# Design review: a minibinder against Mycobacteroides acyl carrier protein

Target, acyl carrier protein from Mycobacteroides: MKGTLIPMSNLLSYDQVHTIVREELAEVLGIETEEVTTAPMADQGVESLDIVELRRNLESKFRVTFPRSNVLSALADELGGKDRVYDAEGRITKLAEGALYQSAFGYTADDFQAGAWPHEVSGSTTTAHWASIAHRLLNPSAGPVTGDELLVADVRETLTQANSAVA

Starting binder: LEWFLYDAVDDLLAKNEDLDDVENITDEDLRRYYDEYISPELGIDFPTFERELRVYFAKYLAIENR

Every structure and binding outcome described here was computed, not measured.

## Round 1: D11Q and R66P

The D11Q, R66P variant's predicted affinity was lower than that of the starting design, which remained the template. Binder Asp11 had hydrogen-bonded to target Ser69 and Ser73, whereas Gln11 only grazed that surface. Binder Pro66 rested against target Arg56 but lost arginine's backbone hydrogen bond there and its salt bridge to target Glu53. Either mutation could have been responsible.

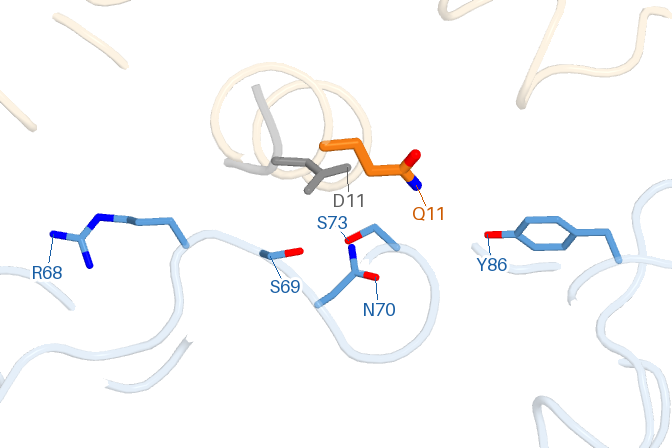
D11Q near target Ser69, Asn70 and Ser73, with the old side chain gray, the new one orange and target residues blue. Here and below, any dashes link polar atoms that lie close in one sampled model; the text counts only contacts that most of the models share.

## Round 2: A14R, K15R, V22P and D29E

Following A14R, K15R, V22P and D29E, the binder was expected to bind about as tightly as the template, which was kept. Binder Arg14 gained a salt bridge to target Asp77, while Arg15 retained lysine's bridge there but lost its hydrogen bond to target Ser73. Binder positions 22 and 29 made no lasting contact. Losses elsewhere, including hydrogen bonds from binder Asp7 and Asp11, may have offset the gain.

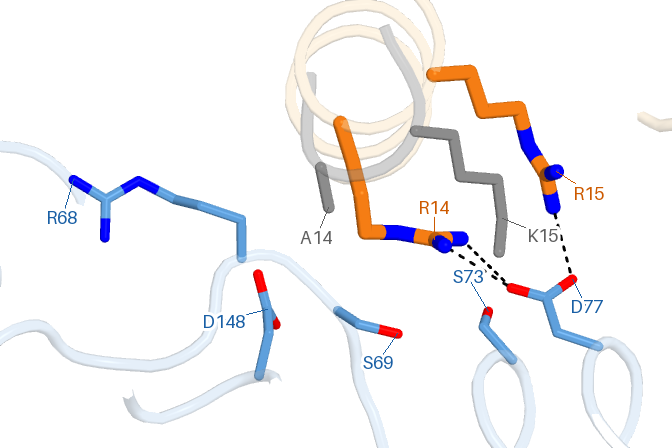
A14R and K15R near target Ser69, Ser73 and Asp77.

## Round 3: W3Y and K15R

The W3Y, K15R variant's modelled grip was far looser than before, and it was dropped. Binder Trp3 had packed against target Ala42, Glu47, Ser48 and Ile51. The variant could not be placed reliably, so no new contacts were available to explain the result or apportion blame.

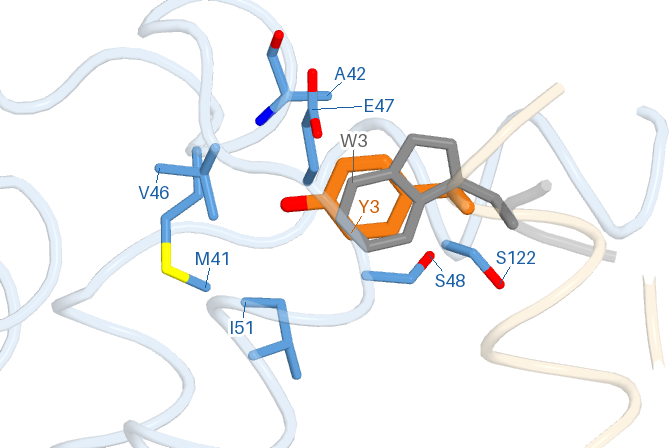
W3Y near target Ala42, Glu47, Ser48 and Ile51.

## Round 4: E36M

Computed affinity following E36M turned out lower, so the template stood. Both glutamate and methionine at binder position 36 only brushed target Lys82, leaving the decline unexplained by contacts.

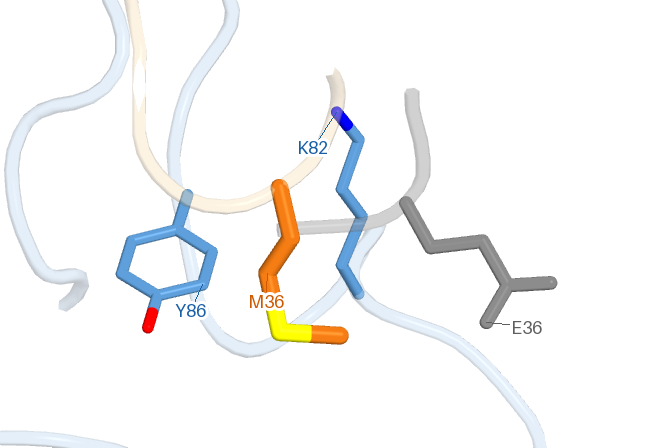
E36M near target Lys82 and Tyr86, with the old binder laid onto the new pose.

## Round 5: E41W and E64R

With E41W and E64R, predicted binding moved downward, and neither was kept. Binder Trp41 settled against target Gly90, but Arg64 lost glutamate's salt bridges to target Arg55 and Arg68 and its packing against target Val52. Binder Tyr60 also let go of target Val52 and Arg55. Repulsion between arginines was a plausible cause, although E64R was not tested alone.

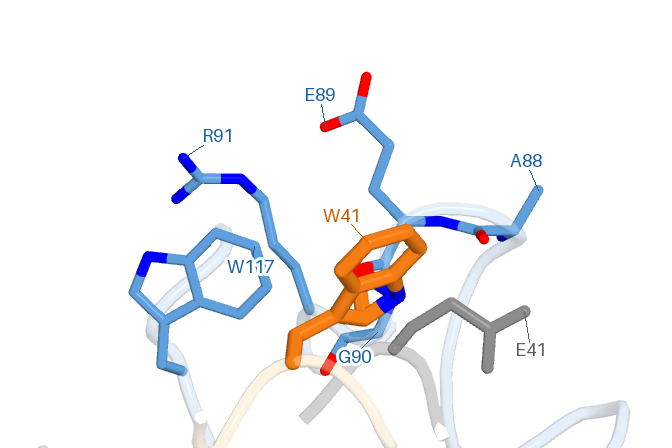
E41W near target Glu89, Gly90 and Trp117.

## Round 6: E2R, D35E, Y37W and E64L

In silico, E2R, D35E, Y37W and E64L lowered affinity sharply and were discarded. In the template, binder Glu2, Asp35 and Tyr37 had hydrogen-bonded to target Ser48, Lys82 and Asp77 respectively, and binder Glu64 had paired with target arginines. The variant had no dependable pose to show which change mattered.

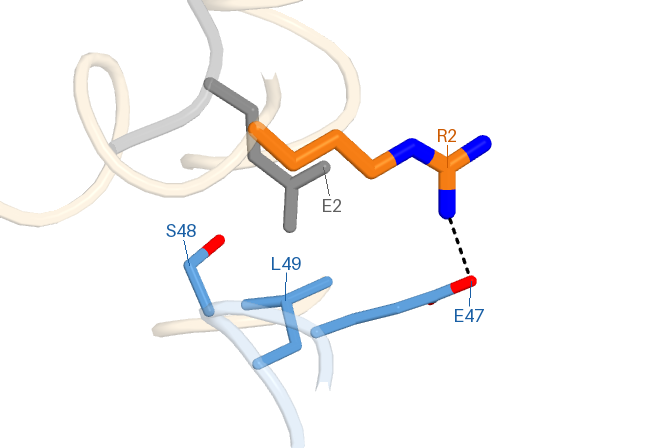
E2R near target Glu47, Ser48 and Leu49.

## Round 7: Y34W and Y37W

The Y34W, Y37W variant's modelled affinity fell below that of the template, which stayed. Binder Trp34 made no consistent contact. Binder Trp37 lay against target Ala76, Lys82 and Tyr86 but lost tyrosine's hydrogen bond to target Asp77, and binder Asp11 released target Ser69. The larger rings apparently offered no net benefit.

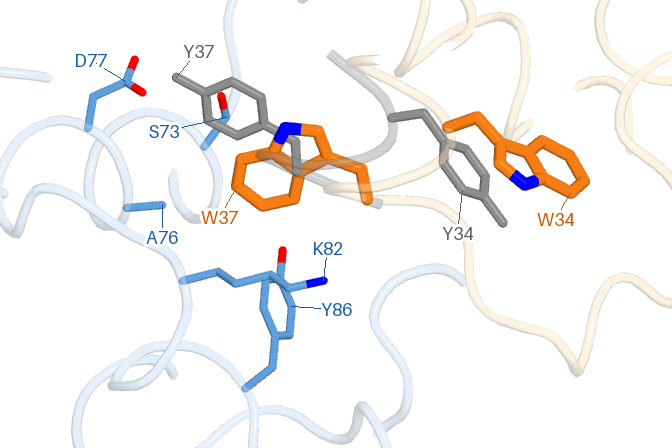
Y37W and Y34W near target Ala76, Asp77, Lys82 and Tyr86.

## Round 8: Y37S

Following Y37S, the binder was predicted to bind about as tightly as the template, and the mutation was not adopted. Binder Ser37 gave up tyrosine's contacts with target Ala76 and Asp77, and binder Asp11 again released target Ser69. These contacts therefore looked dispensable, making their loss a poor explanation for round 7.

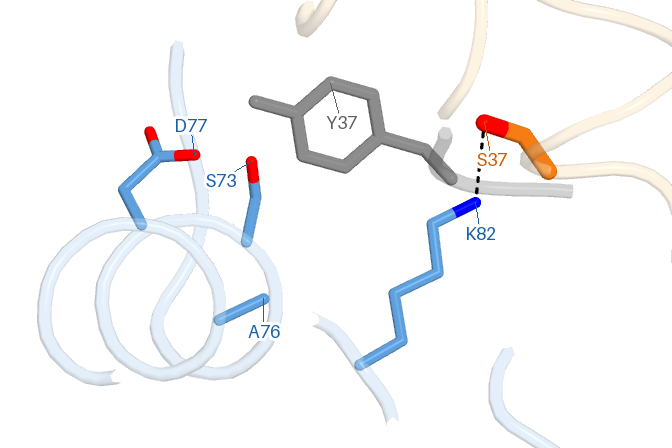
Y37S near target Ala76, Asp77 and Lys82.

## Round 9: L1S and A14R

The L1S, A14R variant's computed grip was tighter than before, and it became the template. Binder Ala14 had packed against target Arg68 and Ser69; the longer arginine hydrogen-bonded to target Ser69, touched Ala74 and formed a salt bridge with Asp77. Binder Asp11 and Lys15 lost hydrogen bonds, and position 1 made no stable contact either way. Arg14 seemed the likelier contributor, but it was never isolated, and its combination in round 2 had been neutral.

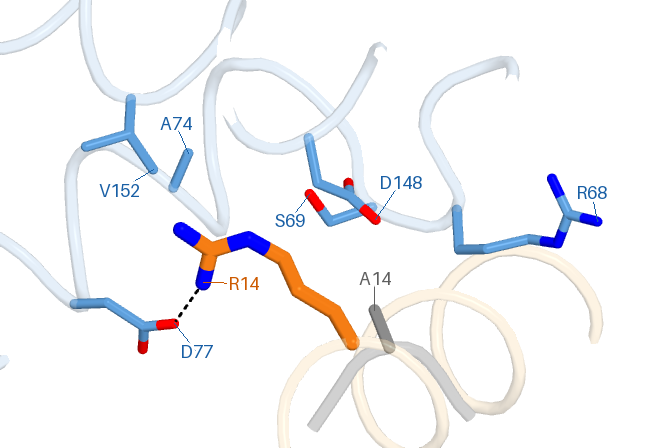
A14R near target Ser69, Ala74 and Asp77.

## Round 10: R66Y

Predicted affinity following R66Y turned out far lower, so arginine stayed. Binder Arg66 had formed a salt bridge with target Glu53 and a backbone hydrogen bond to target Arg56. No trustworthy pose emerged for the variant, but losing that charge pair would fit both this result and round 1.

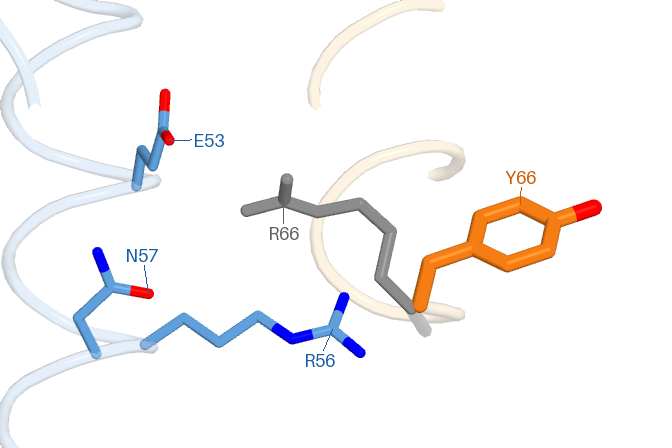
R66Y near target Glu53, Arg56 and Asn57.

## Round 11: D10Y and Y56W

For D10Y with Y56W, the direction of modelled binding was downward, and both were dropped. Binder Tyr10 replaced a salt bridge to target Arg55 with a hydrogen bond, while binder Trp56 kept its bond to target Ser48 and added packing against Val52. However, binder Tyr60 lost its bond to target Arg55, and binder Glu64 left target Val52. The bulkier residues may have displaced useful neighbours.

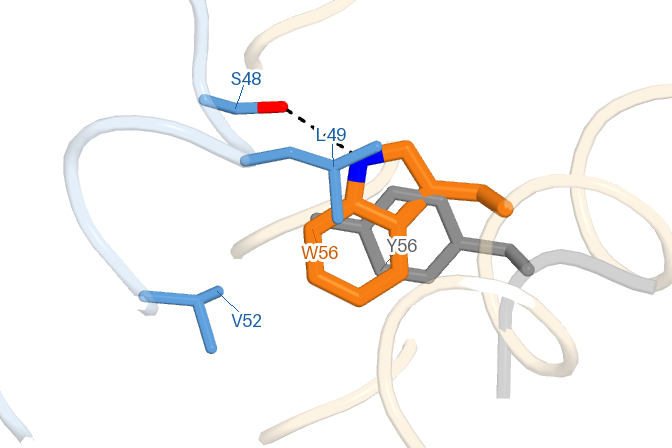
Y56W near target Ser48, Leu49 and Val52.

## Round 12: E64A

In silico, E64A left affinity about the same, and the template was retained. Binder Ala64 lost the salt bridges to target Arg55 and Arg68 and scarcely reached Val52. This suggested that any harm from position 64 in round 5 came more from adding arginine than from removing glutamate.

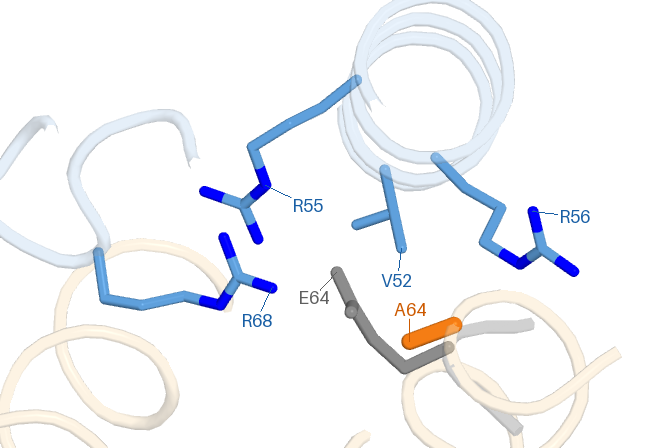
E64A near target Val52, Arg55 and Arg68.

## Round 13: D10Q

The D10Q variant's predicted affinity was higher than the template's, and it took over that role. Binder Asp10 had formed a salt bridge with target Arg55; Gln10 instead hydrogen-bonded to the backbone of target Arg68. Glutamine reaches farther and can donate hydrogen bonds, which may have suited this loop better than a charge.

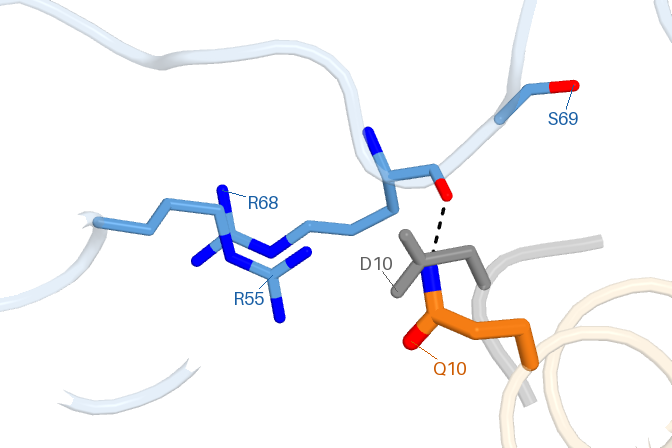
D10Q near target Arg55, Arg68 and Ser69.

## Round 14: E2D and Q10D

Following E2D and Q10D, the binder was expected to bind less tightly, and neither was carried forward. Binder Asp2 gained hydrogen bonds to target Ser48 but remained near the like-charged target Glu47. Binder Asp10 lost the bond to target Arg68's backbone without recovering its earlier salt bridge. This agreed with round 13, though E2D may also have contributed.

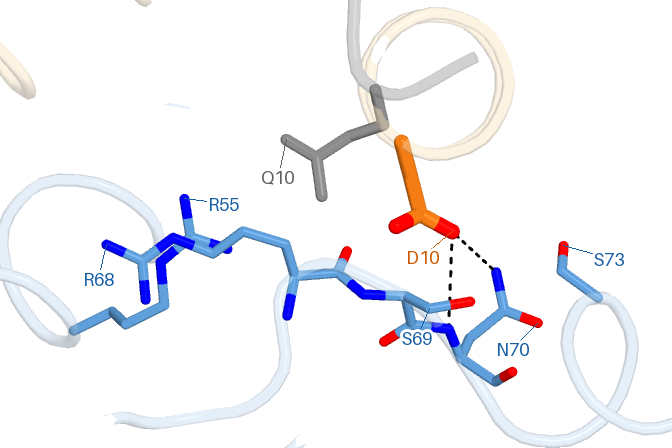
Q10D near target Arg55, Arg68 and Ser69.

## Round 15: E2T, Q10H, Y60P and E64Q

With E2T, Q10H, Y60P and E64Q, the modelled grip was far looser, and the template stood. The variant found no reliable placement. Binder Tyr60 had packed against target Val52 and hydrogen-bonded to Arg55. Proline would remove that ring and could disrupt the binder's third helix, but its effect could not be separated from the other mutations.

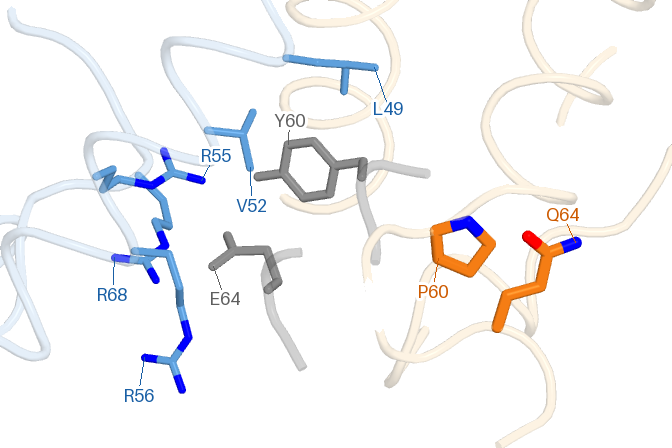
E64Q and Y60P near target Val52, Arg55 and Arg68, with the variant laid onto the earlier design's pose.

## Round 16: E2G, W3Y, Y6L and V9T

Computed affinity following E2G, W3Y, Y6L and V9T turned out higher, and all were kept. Binder Gly2 removed a negative charge beside target Glu47 and bonded through its backbone to target Ser48. Binder Tyr3 preserved tryptophan's packing, added target Ala42 and hydrogen-bonded to the backbone of target Val46. Binder Leu6 kept contact with target Ser48 but not Val52, binder Thr9 made no lasting contact, and binder Asp7 regained its bond to target Ser122. No single mutation could be credited, but the contrast with round 3 suggested that W3Y depended on its context.

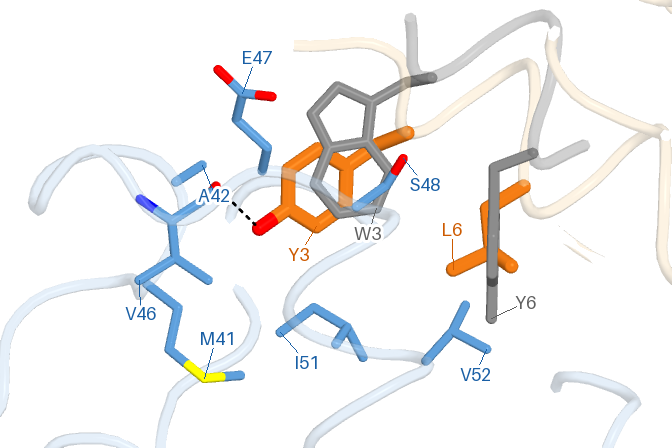
W3Y and Y6L near target Ala42, Val46, Ser48 and Val52.

## The final design and what the predictions favor

The round 16 design was the best overall and was predicted to bind far better than the start. It carried L1S, E2G, W3Y, Y6L, V9T, D10Q and A14R.

Final binder: SGYFLLDATQDLLRKNEDLDDVENITDEDLRRYYDEYISPELGIDFPTFERELRVYFAKYLAIENR

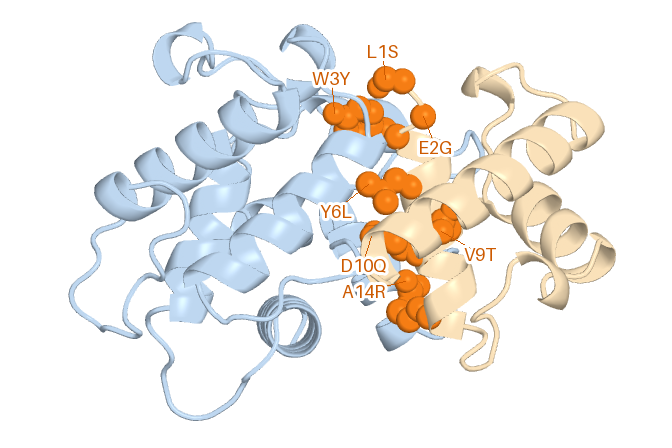
The final complex, with the target pale blue, the binder pale orange and side chains that differ from the start as orange spheres.

The predictions favored covering the target surface from Glu47 to Val52 with aromatic and aliphatic side chains, supplied by binder Tyr3, Leu6, Tyr56, Tyr60 and Ile63. Beside them, small uncharged residues at binder positions 1 and 2 offered backbone hydrogen bonds to target Ser48. The favored polar partners were binder Gln10 for target Arg68's backbone, binder Arg14 for target Ser69 and Asp77, and binder Asp7 and Asp11 for target Ser122 and Ser73 respectively.

The predictions also favored keeping binder Glu36 and Arg66, since replacing either alone was costly, although Arg66's salt bridge was absent from the final model. Binder positions 37 and 64 tolerated small side chains. On the weaker evidence of combined mutations, the binder changes to avoid were positive charge at 64, proline at 60 and bulkier rings at 10, 34, 37, 41 or 56.